User: The target is TsaB, the type 1 dimerization subunit of the tRNA (adenosine(37)-N6)-threonylcarbamoyltransferase complex, from an Acholeplasmataceae bacterium.

Target sequence: MYRLIIDSSTKVMYVGLTLDLDLIDKKIRIAKRDHAKYLVDEIDQLLKRNDLKIANISEIIVGNGPGSYTGLRVAGMVAKMLAYTKNIILKEVASPFFLTSGYQEKVTGLIDARRNQFFMGTYDNLTTVIPEQIGQLDDFYSDKDFLESRKVLLDEKNYLVDAKKIILKSTIVDDVHSYIPNYIRKTEAERNYDQKSEI

Starting minibinder: WSDIEILIYILRRLLRMMRREGEPREFAPKLFEFAAREIEEAIRDDDDDDDDDDDDAFRELDEVMREAREFYRR

The two are predicted to dock like this:
């Protein structure tokens, strides 16, 4: 059973190819504001160099955020379109889990959300011990699980992926057409509107 | 890039990938059905009175549909 595992919630665009539970190949791209331009091509190139077609893929597991609004929309859209048109099972997993899954100890994945805020989640192996949320770090200084965890600021160098953990923790998206990534900060447009942002 | 520009770009890339793989004709209509629904949702979420941008989005979708139709006619 071949699977794709995909996350574009940060500057790291990760596309993994698995056979059963084993990661057999991957393509990683550090974004320069253009995740959308390259995700499909990265998938295509990864499949081609393994002598595979998209029809050979049984499941797509997508990091569903929180994280970069544009990156999540790109990954979500590609995953939905492939799953819908090719009858591929769509599964999801939290992006901070995806990108810290390879760490062996209790870990908190942190994604810079600007304004001294972070998208975060804390995990002990396959268990989510602090749910995905946005907040300031000092909000969690009294949380024992946060204090005991390894803090990882997710960037182009600090991610570590374990495909087996991702597969085991992922959950089925039952209605592919209605799938929406977890933006958490869905009011970013509202916040930008209040500031008359030039974004 | 706007949401619609991202959608159209991804649609073109997926169609190119499917063409290279020799995919059956029925997959292109499913892609266009999905894309049209996403465009309609994006337009509805944008309450701006700029109907010209909406027309441009559907014009681009029509162009991609025409390109795909020519591919599957061959």
């Amino acid at each position: 059973m071949y699977r794709l595992i995909i996350d574009s919630s940060t500057k790291v665009m990760y596309v993994g190819l698995t056979l059963d539970l084993d990661l057999i190949d991957k393509k990683i791209r550090i974004a320069k504001r253009d995740h959308a331009k390259y995700l499909v091509d990265e998938i295509d190139q990864l499949l081609k160099r393994n002598d595979l077609k998209i029809a050979n893929i049984s499941e797509i597991i997508v990091g569903n955020g929180p994280g970069s609004y544009t990156g999540l929309r790109v990954a979500g859209m590609v995953a939905k379109m492939l799953a819908y048109t090719k009858n591929i099972i769509l599964k999801e997993v939290a992006s901070p889990f995806f990108l810290t899954s390879g760490y062996q100890e209790k870990v908190t994945g942190l994604i810079d959300a600007r304004r001294n805020q972070f998208f975060m989640g804390t995990y002990d192996n396959l268990t989510t011990v602090i749910p995905e949320q946005i907040g300031q770090l000092d909000d969690f200084y009294s949380d024992k699980d946060f204090l005991e965890s390894r803090k990882v600021l997710l960037d182009e160098k600090n991610y570590l992926v374990d495909a087996k953990k991702i597969i085991l923790k992922s959950t089925i998206v039952d209605d592919v057409h209605s799938y929406i990534p977890n933006y958490i900060r869905k009011t970013e447009a509202e916040r930008n509107y209040d500031q008359k942002s030039e974004i | 890039w706007s949401d619609i520009e991202i959608l159209i770009y991804i649609l073109r890339r997926l169609l190119r990938m499917m063409r290279r793989e020799g995919e059956p004709r029925e997959f292109a209509p499913k892609l266009f059905e999905f894309a049209a629904r996403e465009i309609e949702e994006a337009i509805r979420d944008d309450d701006d009175d700029d109907d010209d941008d909406d027309d441009d989005a559907f014009r681009e979708l029509d162009e991609v549909m025409r390109e795909a139709r020519e591919f599957y006619r061959r």

Expert: Every structure and every effect on binding here is computed, not measured.

User: True or false: I10W with M17H is predicted to weaken binding.

Expert: True, it weakens, and the candidate cannot be placed reliably. Binder I10 originally rests against target V74, M77 and V78, and M17 against target V40 and D44. Tryptophan may overfill its hydrophobic patch, though either mutation could be responsible.

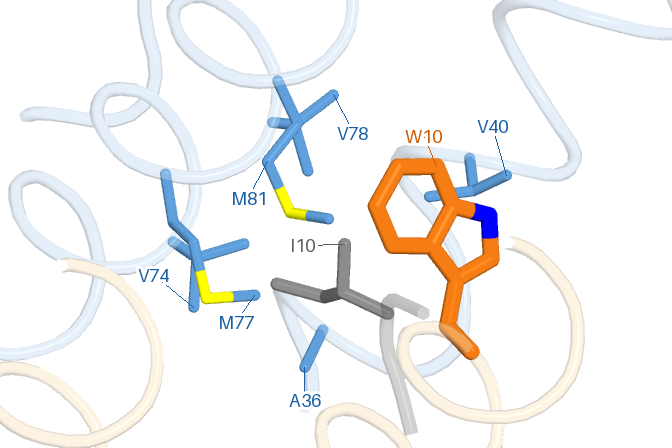
I10W near target V74, M77 and V78, with the old side chain gray, the new one orange and target residues blue. In every panel, a dashed line is a polar contact in that particular model; a bond that most other predictions lack is treated as absent in the text.

User: Is the L7I, I10V candidate a poorer predicted binder than the starting design?

Expert: No, a better one, and it becomes the baseline. Both first-helix positions keep target M77, although I7 gives up target M81 and V10 gives up V74. Binder I6 now reaches target R73 and V74, so these branched side chains may let the helix settle differently.

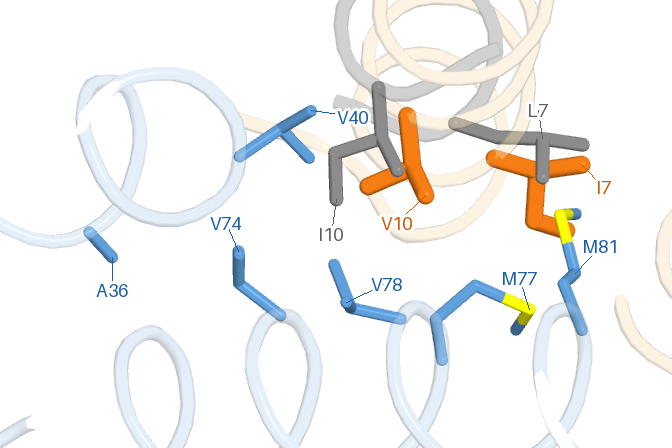
I10V and L7I near target V74, M77, V78 and M81.

User: Do I6A, E21K and E33S raise, lower or preserve predicted binding?

Expert: They lower it sharply, leaving no trustworthy pose. Alanine shortens the side chain covering target R73 and V74, lysine brings positive charge beside target K53, and serine may be too short for E33's hydrogen bond to target Y84. Any of these could contribute.

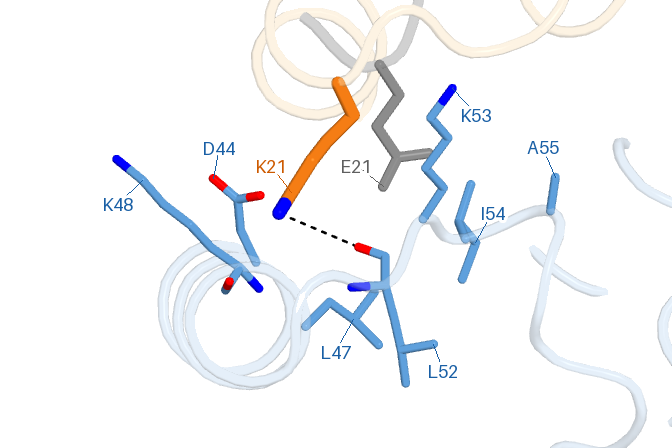
E21K near target D44, K53 and I54.

User: True or false: F27M with E38R weakens modelled binding.

Expert: True. On the binder's second helix, M27 keeps target T85 but loses K86. R38 trades a salt bridge with target K80 for a hydrogen bond to target H177. Placing arginine near that lysine is plausibly unfavorable.

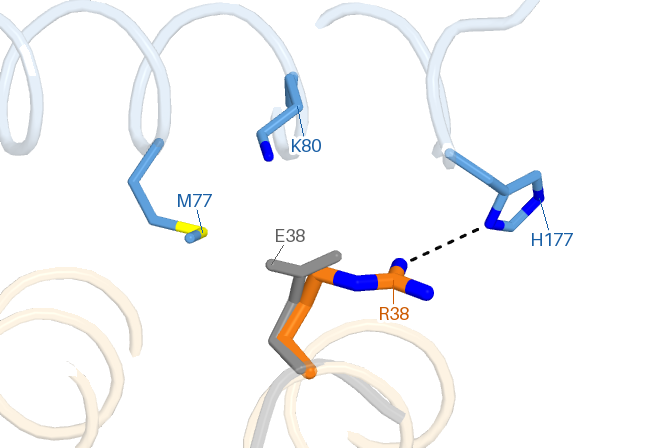
E38R near target M77, K80 and H177.

User: Is the D3E, R37N candidate expected to bind more poorly than the baseline?

Expert: Yes, more poorly. E3 retains the salt bridge to target R73 and adds contact with target Y69, but the shorter N37 loses arginine's hydrogen bond and packing with target H177. That loss is a likely cause, although binder I6 also leaves target R73 and V74.

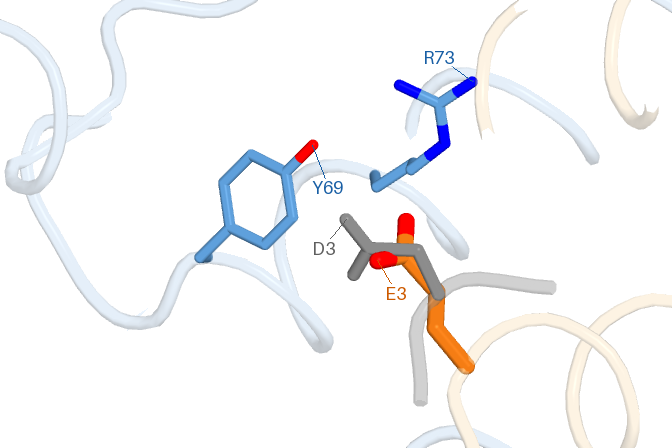
D3E near target Y69 and R73, with the old binder laid onto the new pose.

User: What do I6Y, K30F and E38W do to predicted binding?

Expert: They lower it greatly, and no dependable pose emerges. Aromatic rings replace I6 against target R73 and V74, K30 against target Y84 and T85, and E38 with its salt bridge to target K80. Crowding is a reasonable guess, but its source is unresolved.

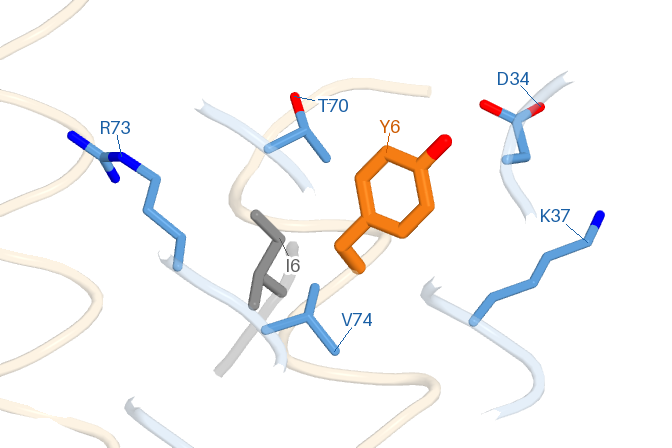
I6Y near target T70, R73 and V74.

User: True or false: Y9R with E33V makes a weaker binder in the predictions.

Expert: True. Y9 lies against target K37 and hydrogen-bonds to its backbone, whereas R9 only grazes target D34 and A36. Valine cannot make E33's hydrogen bond to target Y84. Both helices thus lose a polar contact, which may explain the decline.

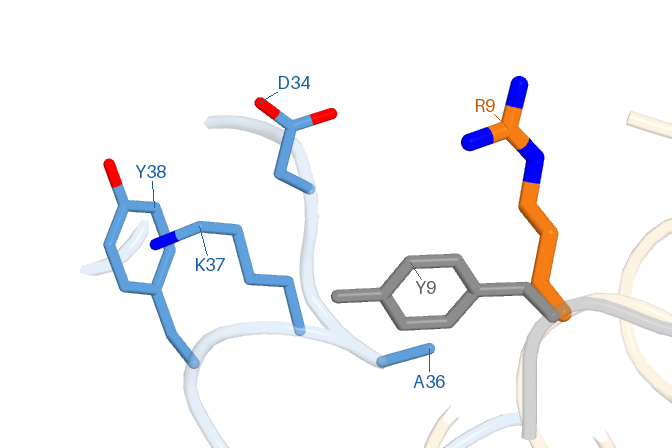
Y9R near target D34, A36 and K37.

User: Is the D3E, E21Q candidate a poorer predicted binder?

Expert: No, a better one, and both mutations carry forward. E3 keeps the salt bridge to target R73 and also leans against it. Q21 preserves the hydrogen bond to the target's I54 backbone and adds a backbone hydrogen bond with K53. Removing a negative charge near target D44 may help too.

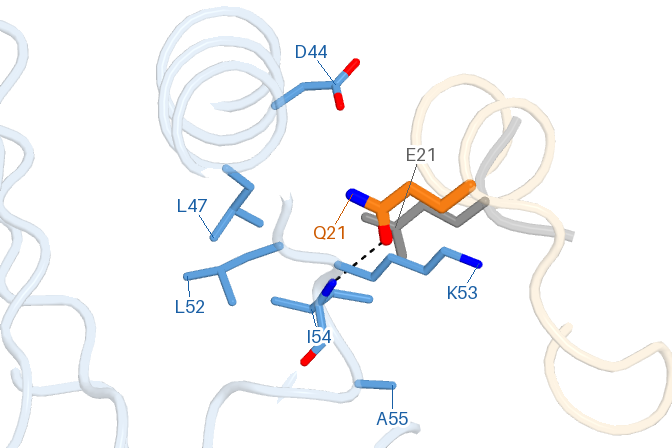
E21Q near target D44, K53 and I54.

User: Do S2A, E3L and F34Y raise, lower or preserve computed binding?

Expert: They lower it substantially. A2 loses serine's light contact with target R73, and L3 cannot form the salt bridge there. Y34 gains a hydrogen bond to target K80 but loses phenylalanine's contacts with target V176 and H177, so its hydroxyl may suit this site poorly.

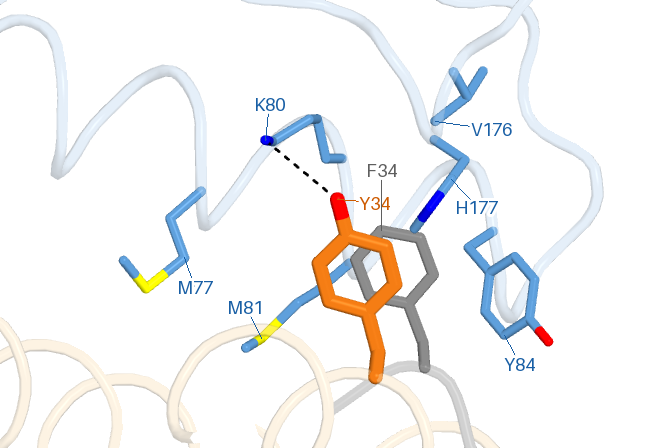
F34Y near target K80, Y84, V176 and H177.

User: True or false: R13H, D47G and E70R together weaken predicted binding.

Expert: False; it barely shifts, and the baseline stays. H13 keeps contact with target V40 but loses the salt bridge to target D41, which therefore seems dispensable. Binder positions 47 and 70 have no lasting contact before or after.

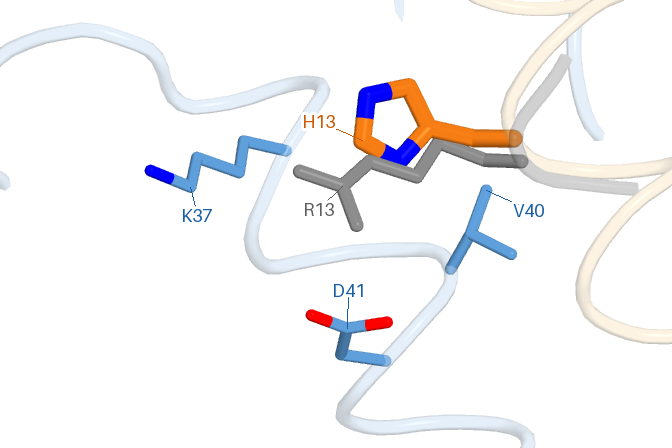
R13H near target K37, V40 and D41.

User: Is the S2L, D47I candidate modelled as a poorer binder?

Expert: Yes, much poorer. Binder position 2 goes from brushing target R73 to brushing T70, and position 47 stays off the interface. Binder W1, I6 and Y9 each lose a contact, hinting at a shifted N-terminus, but the contacts hardly explain so large a drop.

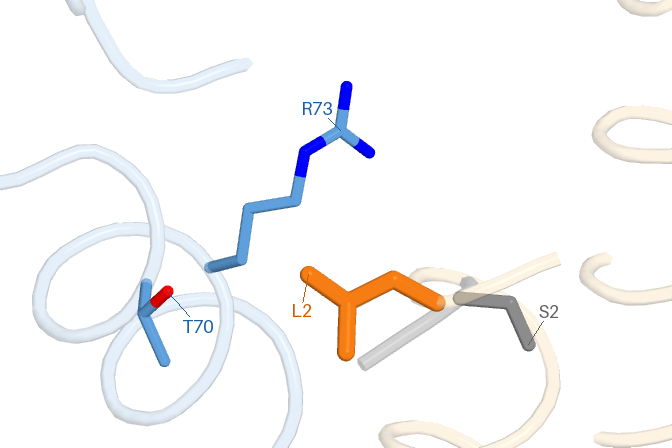
S2L near target T70 and R73.

User: How do R13H, F27T and E38Q affect predicted binding?

Expert: They raise it, giving a new baseline. Q38 replaces the salt bridge with hydrogen bonds to target K80 and the H177 backbone, which suits an amide that both donates and accepts. H13 lies against target A36, K37 and V40, while binder R20 takes over pairing with target D41. T27 leaves target T85 and only skims K86. The credit cannot be divided.

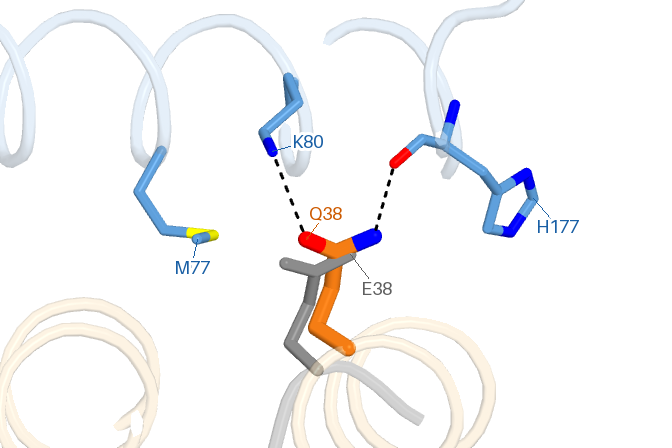
E38Q near target M77, K80 and H177.

User: True or false: R20V with A35M is expected to weaken binding.

Expert: True, severely, and the pose becomes uncertain. Valine cannot replace R20's salt bridges to target D41 and D44. Binder A35 sits just within reach of target M81, where methionine might cause crowding.

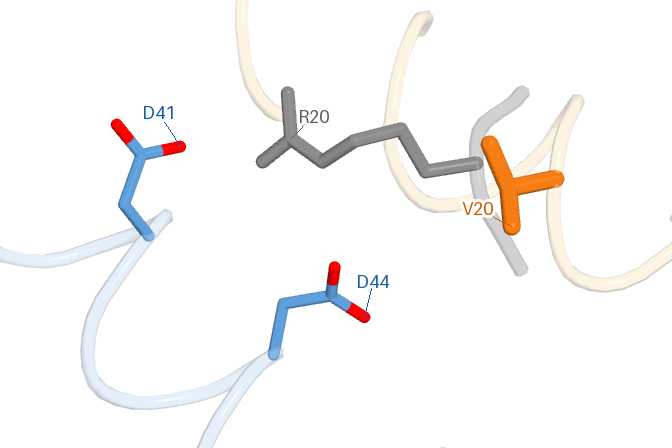
R20V near target D41 and D44.

User: Is the I6E, I7V candidate a poorer predicted binder than the baseline?

Expert: Yes, poorer. E6 gains a salt bridge to target R73 and keeps V74, but loses target M77, which V7 still touches. The ion pair may not repay putting a charge beside this hydrophobic surface.

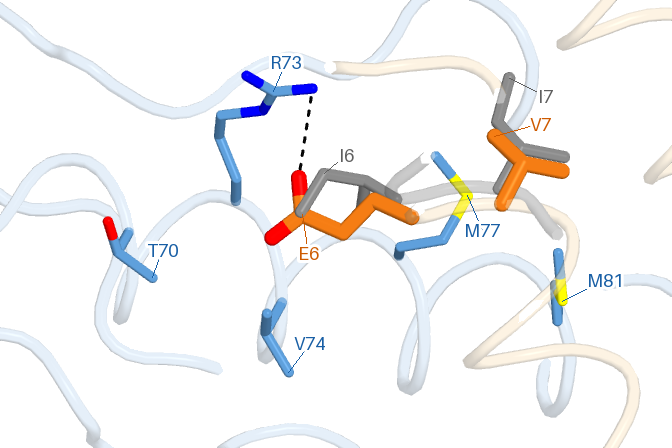
I6E and I7V near target R73, V74 and M77.

User: Do Y9I, L14F and Q38L raise, lower or preserve modelled binding?

Expert: They lower it markedly. L38 forfeits the hydrogen bonds to target K80 and H177, and I9 loses tyrosine's hydrogen bond to target D34. F14 meets the same target residues as leucine, V40, V78, M81 and L82, so extra bulk brings no new partners. The polar losses are plausible culprits.

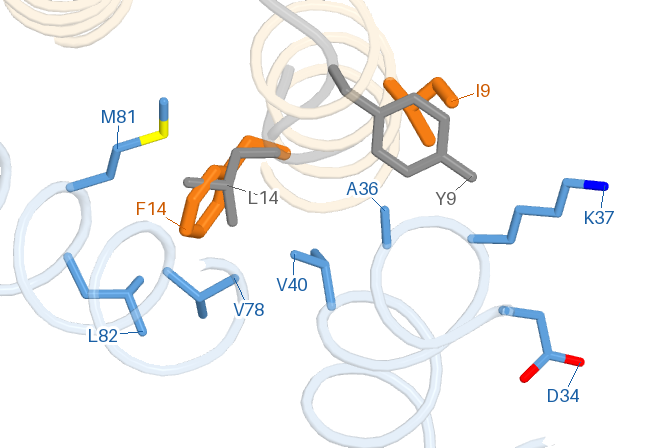
L14F and Y9I near target D34, V40, M81 and L82.

User: True or false: L11A, M18F, D46N and R74Q together weaken predicted binding.

Expert: False, it strengthens, and these mutations all join the baseline. Where M18 only brushes target L82 and T85, F18 nestles among target I54, L82, T85 and K86. A11 keeps target M81, which binder I7 now reaches too. Binder positions 46 and 74 remain off the interface. The ring's fuller packing is the likeliest reason, though it is never tested alone.

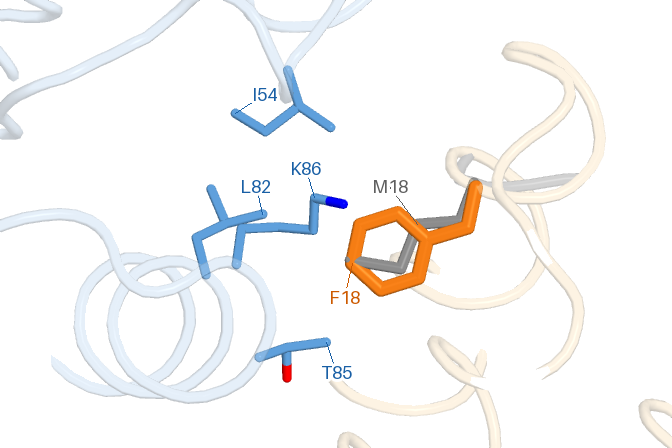
M18F near target I54, L82, T85 and K86.

User: Is the W1F, E3K, Y9N, L14V candidate expected to be a poorer binder?

Expert: No, an equivalent one, so the baseline stands. F1 loses a backbone hydrogen bond to target R73, and K3, like E3, makes only glancing contact there. N9 loses target K37 and V14 loses target M81. Binder H13 and M17 gain target A36 and I43 respectively, but the contacts do not fully explain this tolerance.

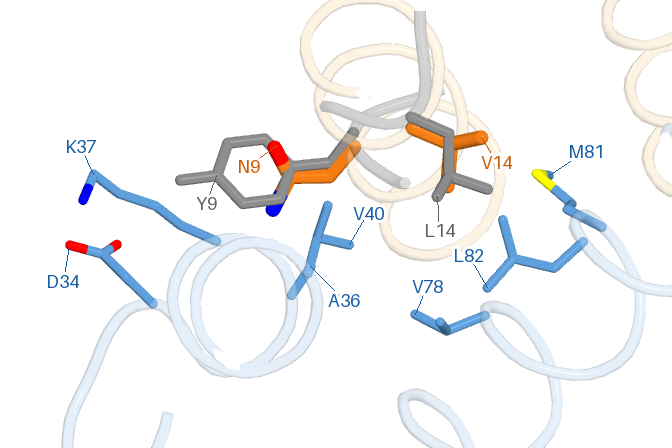
L14V and Y9N near target A36, K37, V40 and M81.

User: What do E3M, Y9A and R25L do to predicted binding?

Expert: They preserve it, leaving the baseline unchanged. M3 sits more closely against target R73. A9 gives up most of tyrosine's contact with target A36 and K37, while binder H13 picks up A36, perhaps compensating. Binder position 25 has no lasting contact either way.

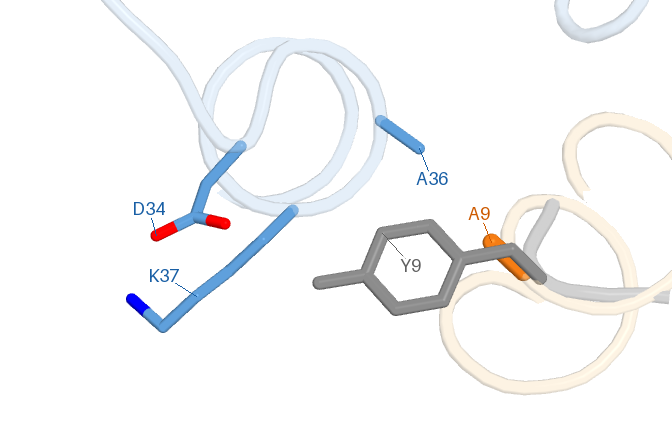
Y9A near target D34, A36 and K37.

User: Which design is best overall, and what does this target want?

Expert: The best carries D3E, L7I, I10V, L11A, R13H, M18F, E21Q, F27T, E38Q, D46N and R74Q. It has a confidently modelled interface and is predicted to bind far better than the start.

Final sequence: WSEIEIIIYVARHLLRMFRRQGEPRETAPKLFEFAARQIEEAIRDNDDDDDDDDDDAFRELDEVMREAREFYRQ

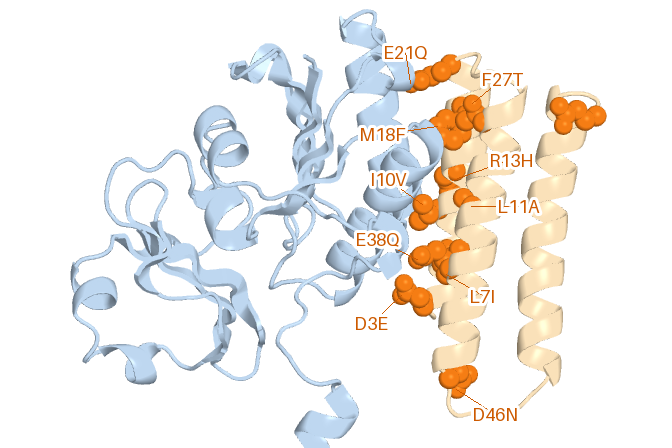
The final complex, with the target pale blue, the binder pale orange and side chains that differ from the start as orange spheres.

Since mutations come in groups, preferences at single positions are inferences. Along the binder's first helix, the predictions favor modest hydrophobic side chains, I6, I7, V10, A11 and L14, over target V74, M77, V78, M81 and L82, with an aromatic F18 between target I54 and K86. They also favor a positive R20 facing target D41 and D44, and a neutral amide, Q21, at the target's K53 and I54 backbone.

On the second helix, they favor F34 against target K80, M81 and Y84, surrounded by hydrogen-bonding side chains: binder E33 for target Y84, R37 for target H177, and Q38 for target K80 and H177. Binder positions 3, 9 and 13 appear more forgiving in some combinations.

The changes to avoid, all from candidates predicted to bind worse, are large rings at binder positions 10 and 14, replacing S2 or I6, removing the charge at 20, shortening R37, and hydrophobic or positive side chains at 38.